The site on thiamine-monophosphate kinase considered here poses a problem of mixed chemistry. Proline rings, a tyrosine and other largely nonpolar side chains lie among lysine, arginine and glutamate, spread over helices, strands and loops. A binder has to cover the greasy parts while leaving the charged groups and exposed backbone with either a partner or access to water.

The target sequence is: MMSSPEDSGGGSGGKGRGEFGLIAELFAPLAIGHPGALHLKDDAAILSLPKGYRLVATTDAVVAGVHFLPDDPPDLVAKKAVRVNLSDVAAMGAEPMGILVAACFPKEGGEAWIEAFARGLSEDVHAYNCPVLGGDTVATPGPATITVTALGCAPAGGELRRDGAKEGDVLMVTGTLGDAALGLKVCRGDPALAGLSETHKAFLMDRYRLPRPRVSFGPVLSGMARSCLDVSDGLIGDLKHICENSHLGAEVDLEALPLSDAARAALDAAPVLLGSVLCGGDDYELLFTLPEERVEQVRAAAVRCGLTATPIGRMVAGSEVFVRRGAGPAEPFAGGTSWSHY

The starting design is a 91-residue minibinder: MTFKEKIERAAENGATAEELIEIADSILRKFLKEVAFSDYDPSEEDMALYREGMAVLYAEDLTPESIVAAARRIAENGSPEFLEMLKEVAS

The predicted pose of the binder on its target:
Amino acid sequence: MMSSPEDSGGGSGGKGRGEFGLIAELFAPLAIGHPGALHLKDDAAILSLPKGYRLVATTDAVVAGVHFLPDDPPDLVAKKAVRVNLSDVAAMGAEPMGILVAACFPKEGGEAWIEAFARGLSEDVHAYNCPVLGGDTVATPGPATITVTALGCAPAGGELRRDGAKEGDVLMVTGTLGDAALGLKVCRGDPALAGLSETHKAFLMDRYRLPRPRVSFGPVLSGMARSCLDVSDGLIGDLKHICENSHLGAEVDLEALPLSDAARAALDAAPVLLGSVLCGGDDYELLFTLPEERVEQVRAAAVRCGLTATPIGRMVAGSEVFVRRGAGPAEPFAGGTSWSHY
Amino acid sequence: MTFKEKIERAAENGATAEELIEIADSILRKFLKEVAFSDYDPSEEDMALYREGMAVLYAEDLTPESIVAAARRIAENGSPEFLEMLKEVAS
């Protein structure tokens, strides 16, 4: 529901169902088939945790002009809001169980915006088998703001943390890096990317607008990885969190980075974009560490989940992040800040 | 059709290990959600069997035969309530 209290009491006279009626019609089916959601008719939802499991809970907000472009398609806004939270659940090694959605809808978009948003949400409820358990909707004159709380569960003691890495661990990442940061530049018309094929531009823009949270793979890492997080604010910045929490440094081989064909084409055209690949945000891939003897098992498991996991370096003594190119010398990474809000 | 029978039938029809893993993984993850949203409260023994099943799906050297053997082990050791819930989510 987007409207403020001035629209309380239902819809406009005679013509339609009003904003509250529309929201009820569009969102109630998202809980159908999930009795814990109580068909969104009660004050809260009820869940039971299986024996030996612990609850994982996370919440993030996405704000127009900060986390997505104000004119991004509303169905993709809904998916992004859900998916960034599902990525956090996966990074903890947890299975997602359900979501709560608090949405502040833009007044300017009206009913069509809400309908598109609801379609996107419905598609991801189905895609991730992750029901909407409740939430709230209001209208806002300010930027659209979508807050999602995701609930998951993990075996007790199997939750993945940032602080478990050991010296000599292999550093691995899922999927490909830098696509979303480059995709944002494409969306903004950056001249450095003007020469990319339309296929490559579309791929990069899609990666920015529509993350691929590694929901099927996160639980697999429970018991195999020593540390894990999702890459949201850039590879280097997020790797520093593992380093800080584990009291280690890391070495990254730039030649080992998993890059899409589109990202490779972008770097061929403008090598300076390597900074965006390493430090740009919105990848939502899993970055994790594990003992070398587990690497091949994990790579095989990733393939079975429909994705790749790539060794990109190692955890080392010290507290610094180093980069190297193949057999070349490792040098401290001097640049790069995490992606900044505001 | 039971969880075991679904895996066995797919293997008889020539499913690859990857295809069998997808079927089993889908069913096992649905089971976890059904527990969360129902009155069913599986025993610790059944939940340990569940976790063992999930771990087997990601072993390095799986074959269709080893996946079928794992499904049979679940059928042999699961309680009737556990196996009935797996059957329901396999539908």

All structures and all shifts in binding described here come from computation, and none has been checked by experiment. Each variant is made from the incumbent, the best design up to that point, and is judged against it.

The first edit is L57E, in the binder's third helix, where Leu57 only grazes the target's Arg304. Predicted binding is essentially unchanged, and the starting design remains the incumbent. Glu57 makes a backbone hydrogen bond to Arg304, but the binder's Arg29 stops packing against target Ser216, and its Tyr58 loses contact with target Ala301 and Cys305. The gain and the losses may cancel. Placing an acid near an arginine produces no salt bridge here.

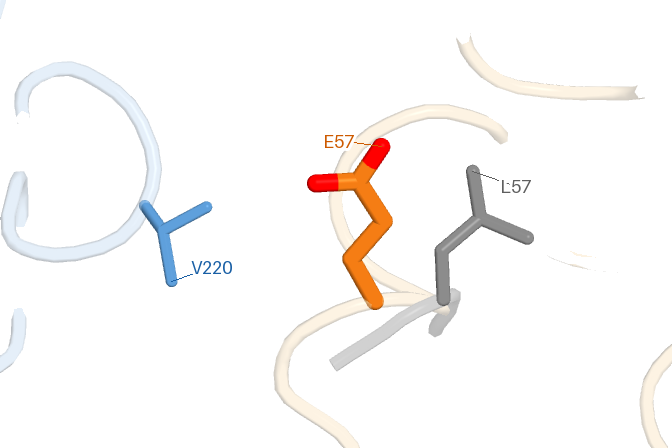
The L57E edit near target Val220, with the old side chain in gray, the new one in orange and the target in blue. Here and below, any dashes link polar atoms that lie close in one sampled model; the text follows the consensus of the predictions, so the two can differ.

A36Y falls in the loop between the binder's second and third helices, where Ala36 shares a backbone-to-backbone hydrogen bond with target Ser48. This variant has reduced predicted binding and is set aside. It cannot be placed reliably on the target, so there are no new contacts to interpret. One possibility is that a large aromatic ring is hard to accommodate where the two backbones run so close together.

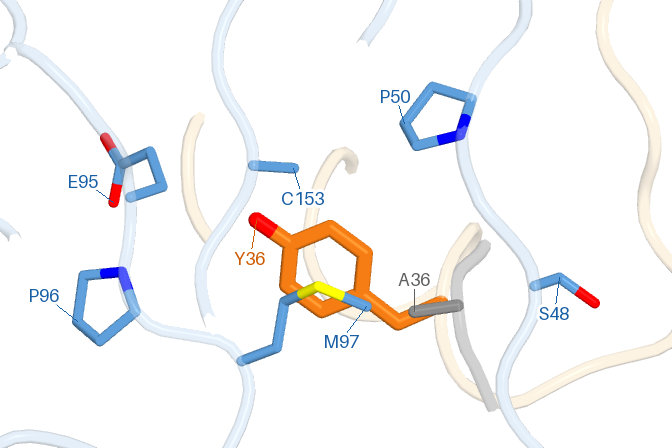
The A36Y edit, with target Ser48, Pro50, Glu95, Pro96, Met97 and Cys153.

E60K reverses a charge in the loop after the third helix, where the binder's Glu60 rests against target Gln297. Predicted binding is improved, and the variant becomes the incumbent. Lys60 still lies against Gln297, and the binder's Tyr58 now also reaches target Arg304. The target's Glu296 is next to Gln297, so removing an acid from this neighbourhood may relieve repulsion. The new positive charge could help too, but this edit alone cannot separate the two effects.

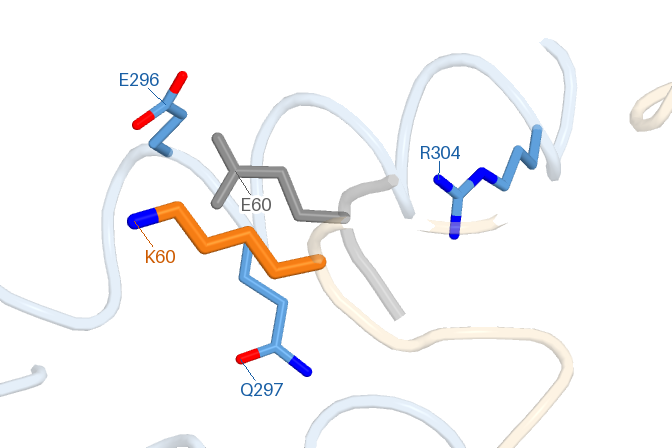
The E60K edit, with target Glu296, Gln297 and Arg304.

With Lys60 in place, A36D puts a short acidic side chain on the loop residue whose backbone pairs with target Ser48. The result is improved predicted binding, and Asp36 is carried forward. It sits against target Pro35, and the Ser48 hydrogen bond is gone. Its neighbours in the binder shift as well: Glu34 gains a hydrogen bond to target Asn129, and Phe37 trades target Gly36 for Ser48 and Leu49. The binder's Lys33 and Val35 part from target Met97 and Pro50, respectively. The benefit probably comes from this reseating of the loop, which a small polar residue may allow where a bulky tyrosine does not.

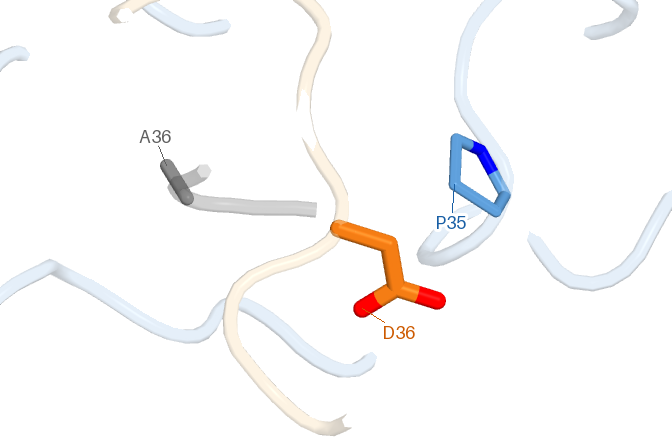
The A36D edit beside target Pro35, with the old binder laid onto the new pose.

L57Y introduces an aromatic ring into the third helix. In the present incumbent, Leu57 makes a backbone hydrogen bond to target Arg304. Predicted binding is greatly reduced, and the edit is dropped. No dependable bound arrangement emerges, and the earlier contacts do not explain the loss. Since leucine and glutamate are both tolerated, the rigid bulk of tyrosine may disturb the binder's own packing.

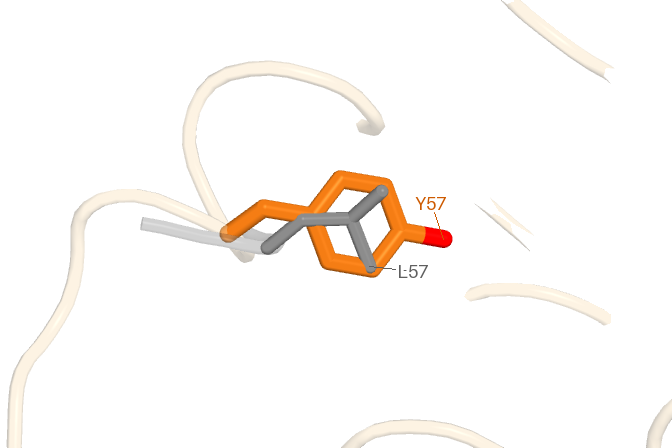
The L57Y edit, with the variant laid onto the earlier design's pose and no target residue close enough to draw.

K60S shortens and neutralizes the binder's loop lysine, which leans on target Gln297. It leaves predicted binding about the same, so the incumbent keeps Lys60. Ser60 makes only glancing contact with Gln297. That a small neutral residue does about as well as lysine suggests that E60K owed more to removing glutamate than to adding a positive charge.

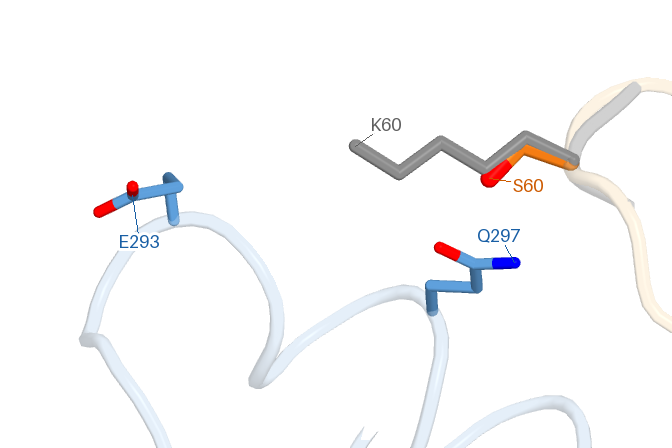
The K60S edit, with target Glu293 and Gln297.

In the second helix, L32H replaces a leucine that nestles among the target's Pro50, Tyr53, Glu95 and Cys153. Predicted binding is sharply reduced, and Leu32 stays. How the variant would sit on the target is uncertain. Leucine suits the mostly nonpolar surfaces of proline, tyrosine and cysteine, whereas histidine is flat and has ring nitrogens that need hydrogen-bonding partners. A mismatch in both shape and polarity is the likely cost.

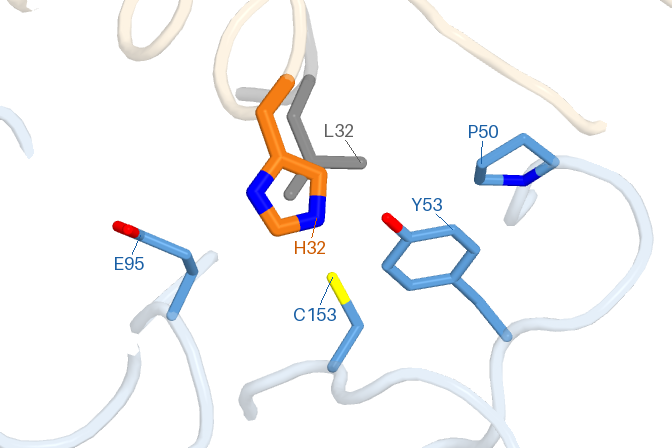
The L32H edit among target Pro50, Tyr53, Glu95 and Cys153, with the variant laid onto the earlier design's pose.

E44R reverses a charge on the third helix. The binder's Glu44 has no persistent target contact in the incumbent, although it lies against target Lys51 in the starting design. The variant shows greatly reduced predicted binding and is not kept. With no trustworthy model of its complex, the reason is tentative, but an arginine brought near Lys51 would be expected to repel it. Charge acts at a distance, so a residue without a steady contact is not necessarily free to change.

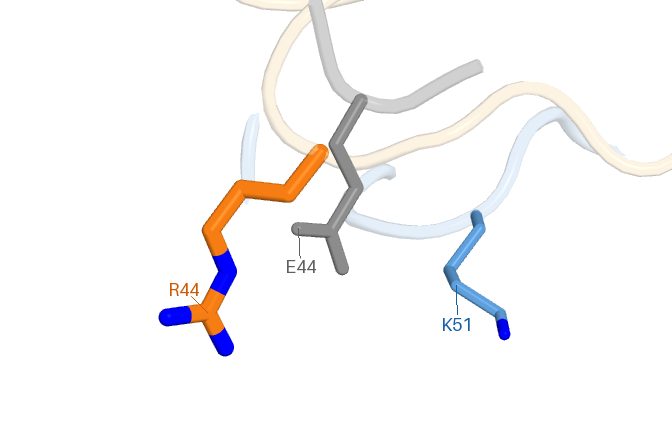
The E44R edit, with target Lys51.

I21F enlarges a hydrophobic residue on the second helix, where the incumbent's Ile21 just brushes target Arg304. Predicted binding is greatly improved, and Phe21 joins Asp36 and Lys60 in a new incumbent. The ring packs against Arg304. Elsewhere, the binder's Lys33 recovers the salt bridge to target Glu95 seen in the starting design, and its Lys60 gains contact with target Glu296 and a backbone hydrogen bond to Arg304. The binder's Tyr58 gives up its contact with that arginine. An aromatic face is a good partner for arginine's long chain and flat guanidinium group, and the fuller contact plausibly steadies the wider interface.

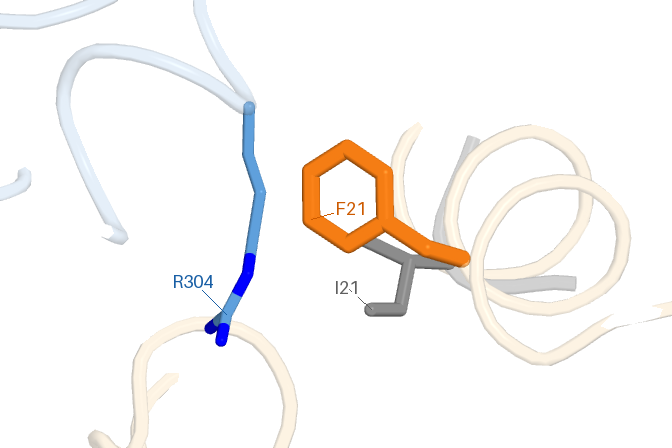
The I21F edit, with target Arg304.

F21E exchanges the ring that lies against target Arg304 for a side chain of opposite charge to the arginine. Predicted binding is steeply reduced, so Phe21 is retained. The variant has no well-defined position on the target. Taken together, isoleucine, phenylalanine and glutamate suggest that this position needs nonpolar surface, and that a possible ion pair does not repay the lost packing and the cost of stripping water from a carboxylate.

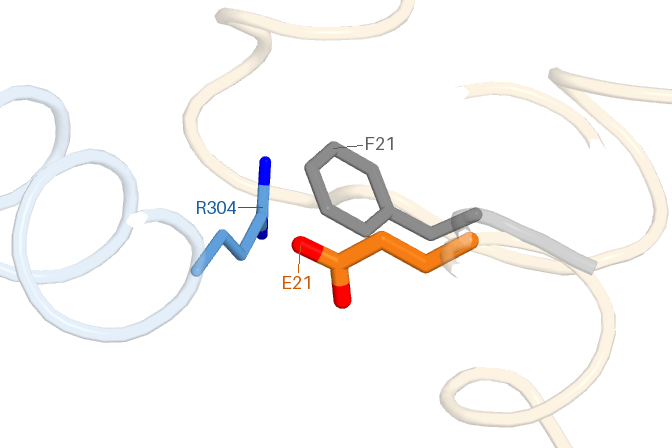
The F21E edit beside target Arg304, with the variant laid onto the earlier design's pose.

Y58W widens an aromatic side chain on the third helix. The binder's Tyr58 covers target Val220, Ala301 and Cys305 and makes a backbone hydrogen bond to target Gln297. Here predicted binding is reduced, and the incumbent stands. Trp58 keeps all of these interactions, and the binder's Arg29 even gains packing against target Glu95, so the contacts do not account for the result. The larger indole may simply fit the same patch less comfortably.

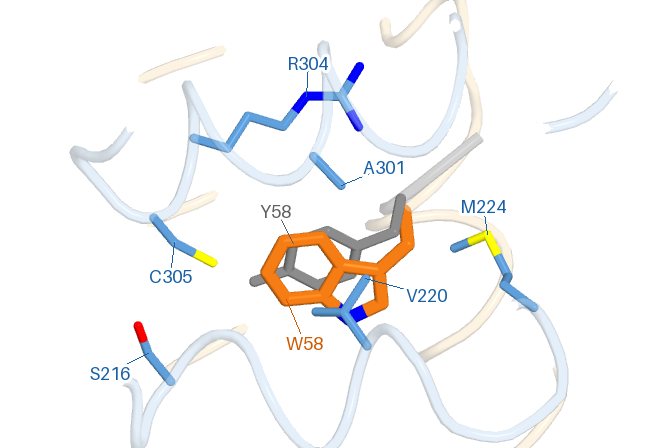
The Y58W edit, with target Ser216, Val220, Met224, Ala301, Arg304 and Cys305.

S38A removes a hydroxyl from the loop between the second and third helices, where the binder's Ser38 scarcely meets target Ser48. Predicted binding is effectively unchanged, and the edit is not adopted. Ala38 is just as marginal a neighbour of Ser48, which suggests that the hydroxyl contributes little to the interface.

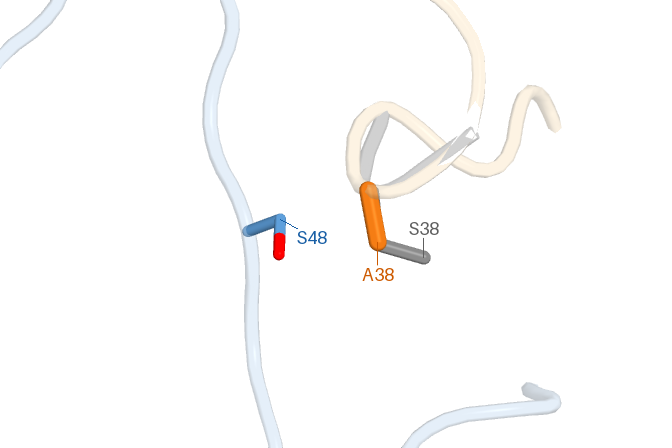
The S38A edit, with target Ser48.

L32K places a long, positively charged side chain where the binder's leucine meets target Pro50, Tyr53, Glu95 and Cys153. Predicted binding is greatly reduced, and the incumbent again keeps Leu32. The variant yields no reliable bound structure. Although Glu95 offers an opposite charge, the rest of the patch is largely nonpolar. As with histidine, the likely problem is burying a polar group where leucine fits.

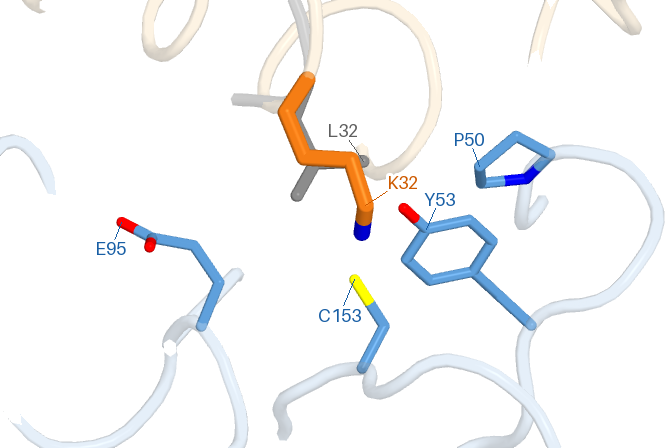
The L32K edit among target Pro50, Tyr53, Glu95 and Cys153, with the variant laid onto the earlier design's pose.

D41Y swaps an acid for an aromatic residue in the loop leading into the third helix, where the binder's Asp41 forms a salt bridge with target Lys51. Predicted binding is reduced by a wide margin, and the edit is discarded. Tyr41 finds no lasting partner on the target, and the binder's Lys60 loses its contact with target Glu296. The loss of the salt bridge is the most probable cause, in keeping with the idea from E44R that Lys51 prefers acidic neighbours.

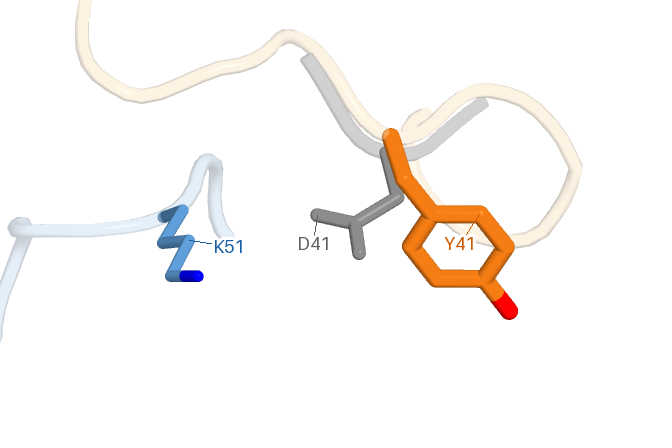
The D41Y edit, with target Lys51.

The best design overall carries I21F, A36D and E60K. Its predicted binding is greatly improved over the start, and its interface is modelled with confidence.

Its sequence is: MTFKEKIERAAENGATAEELFEIADSILRKFLKEVDFSDYDPSEEDMALYREGMAVLYAKDLTPESIVAAARRIAENGSPEFLEMLKEVAS

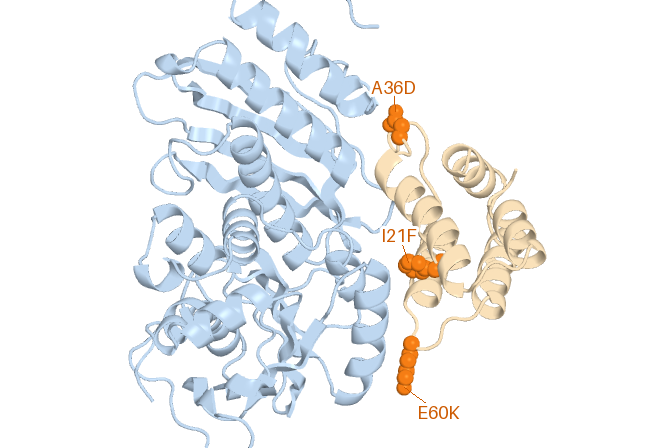
The whole final complex, with the target in pale blue, the binder in pale orange and the side chains changed by I21F, A36D and E60K as orange spheres.

Against this target, the predictions favor well-fitted hydrophobic side chains at three binder positions. Leu32 occupies the patch formed by target Pro50, Tyr53, Glu95 and Cys153, and Phe21 presents an aromatic face to target Arg304. Tyr58 covers target Val220, Ala301 and Cys305, where it is preferred to tryptophan. In the final model, the binder's Phe37 and Met47 add packing around target Pro50, and the backbone at binder positions 57, 59 and 60 hydrogen-bonds to Arg304, though no variant isolates the worth of these contacts.

Around these positions, the predictions favor charges that suit the local surface. That means acids at binder positions 41 and 44 facing target Lys51, and a non-acidic residue such as lysine or serine at 60, near target Glu296 and Gln297. Aspartate is the preferred residue of those tried at 36, beside target Pro35, while 38 accepts either serine or alanine. The binder's Arg29 and Lys33 both form salt bridges with target Glu95, but neither is tested by an edit. The predictions argue against polar or charged replacements at 21 and 32, against tyrosine's bulk at 36 and 57, and against giving up either acid that faces Lys51.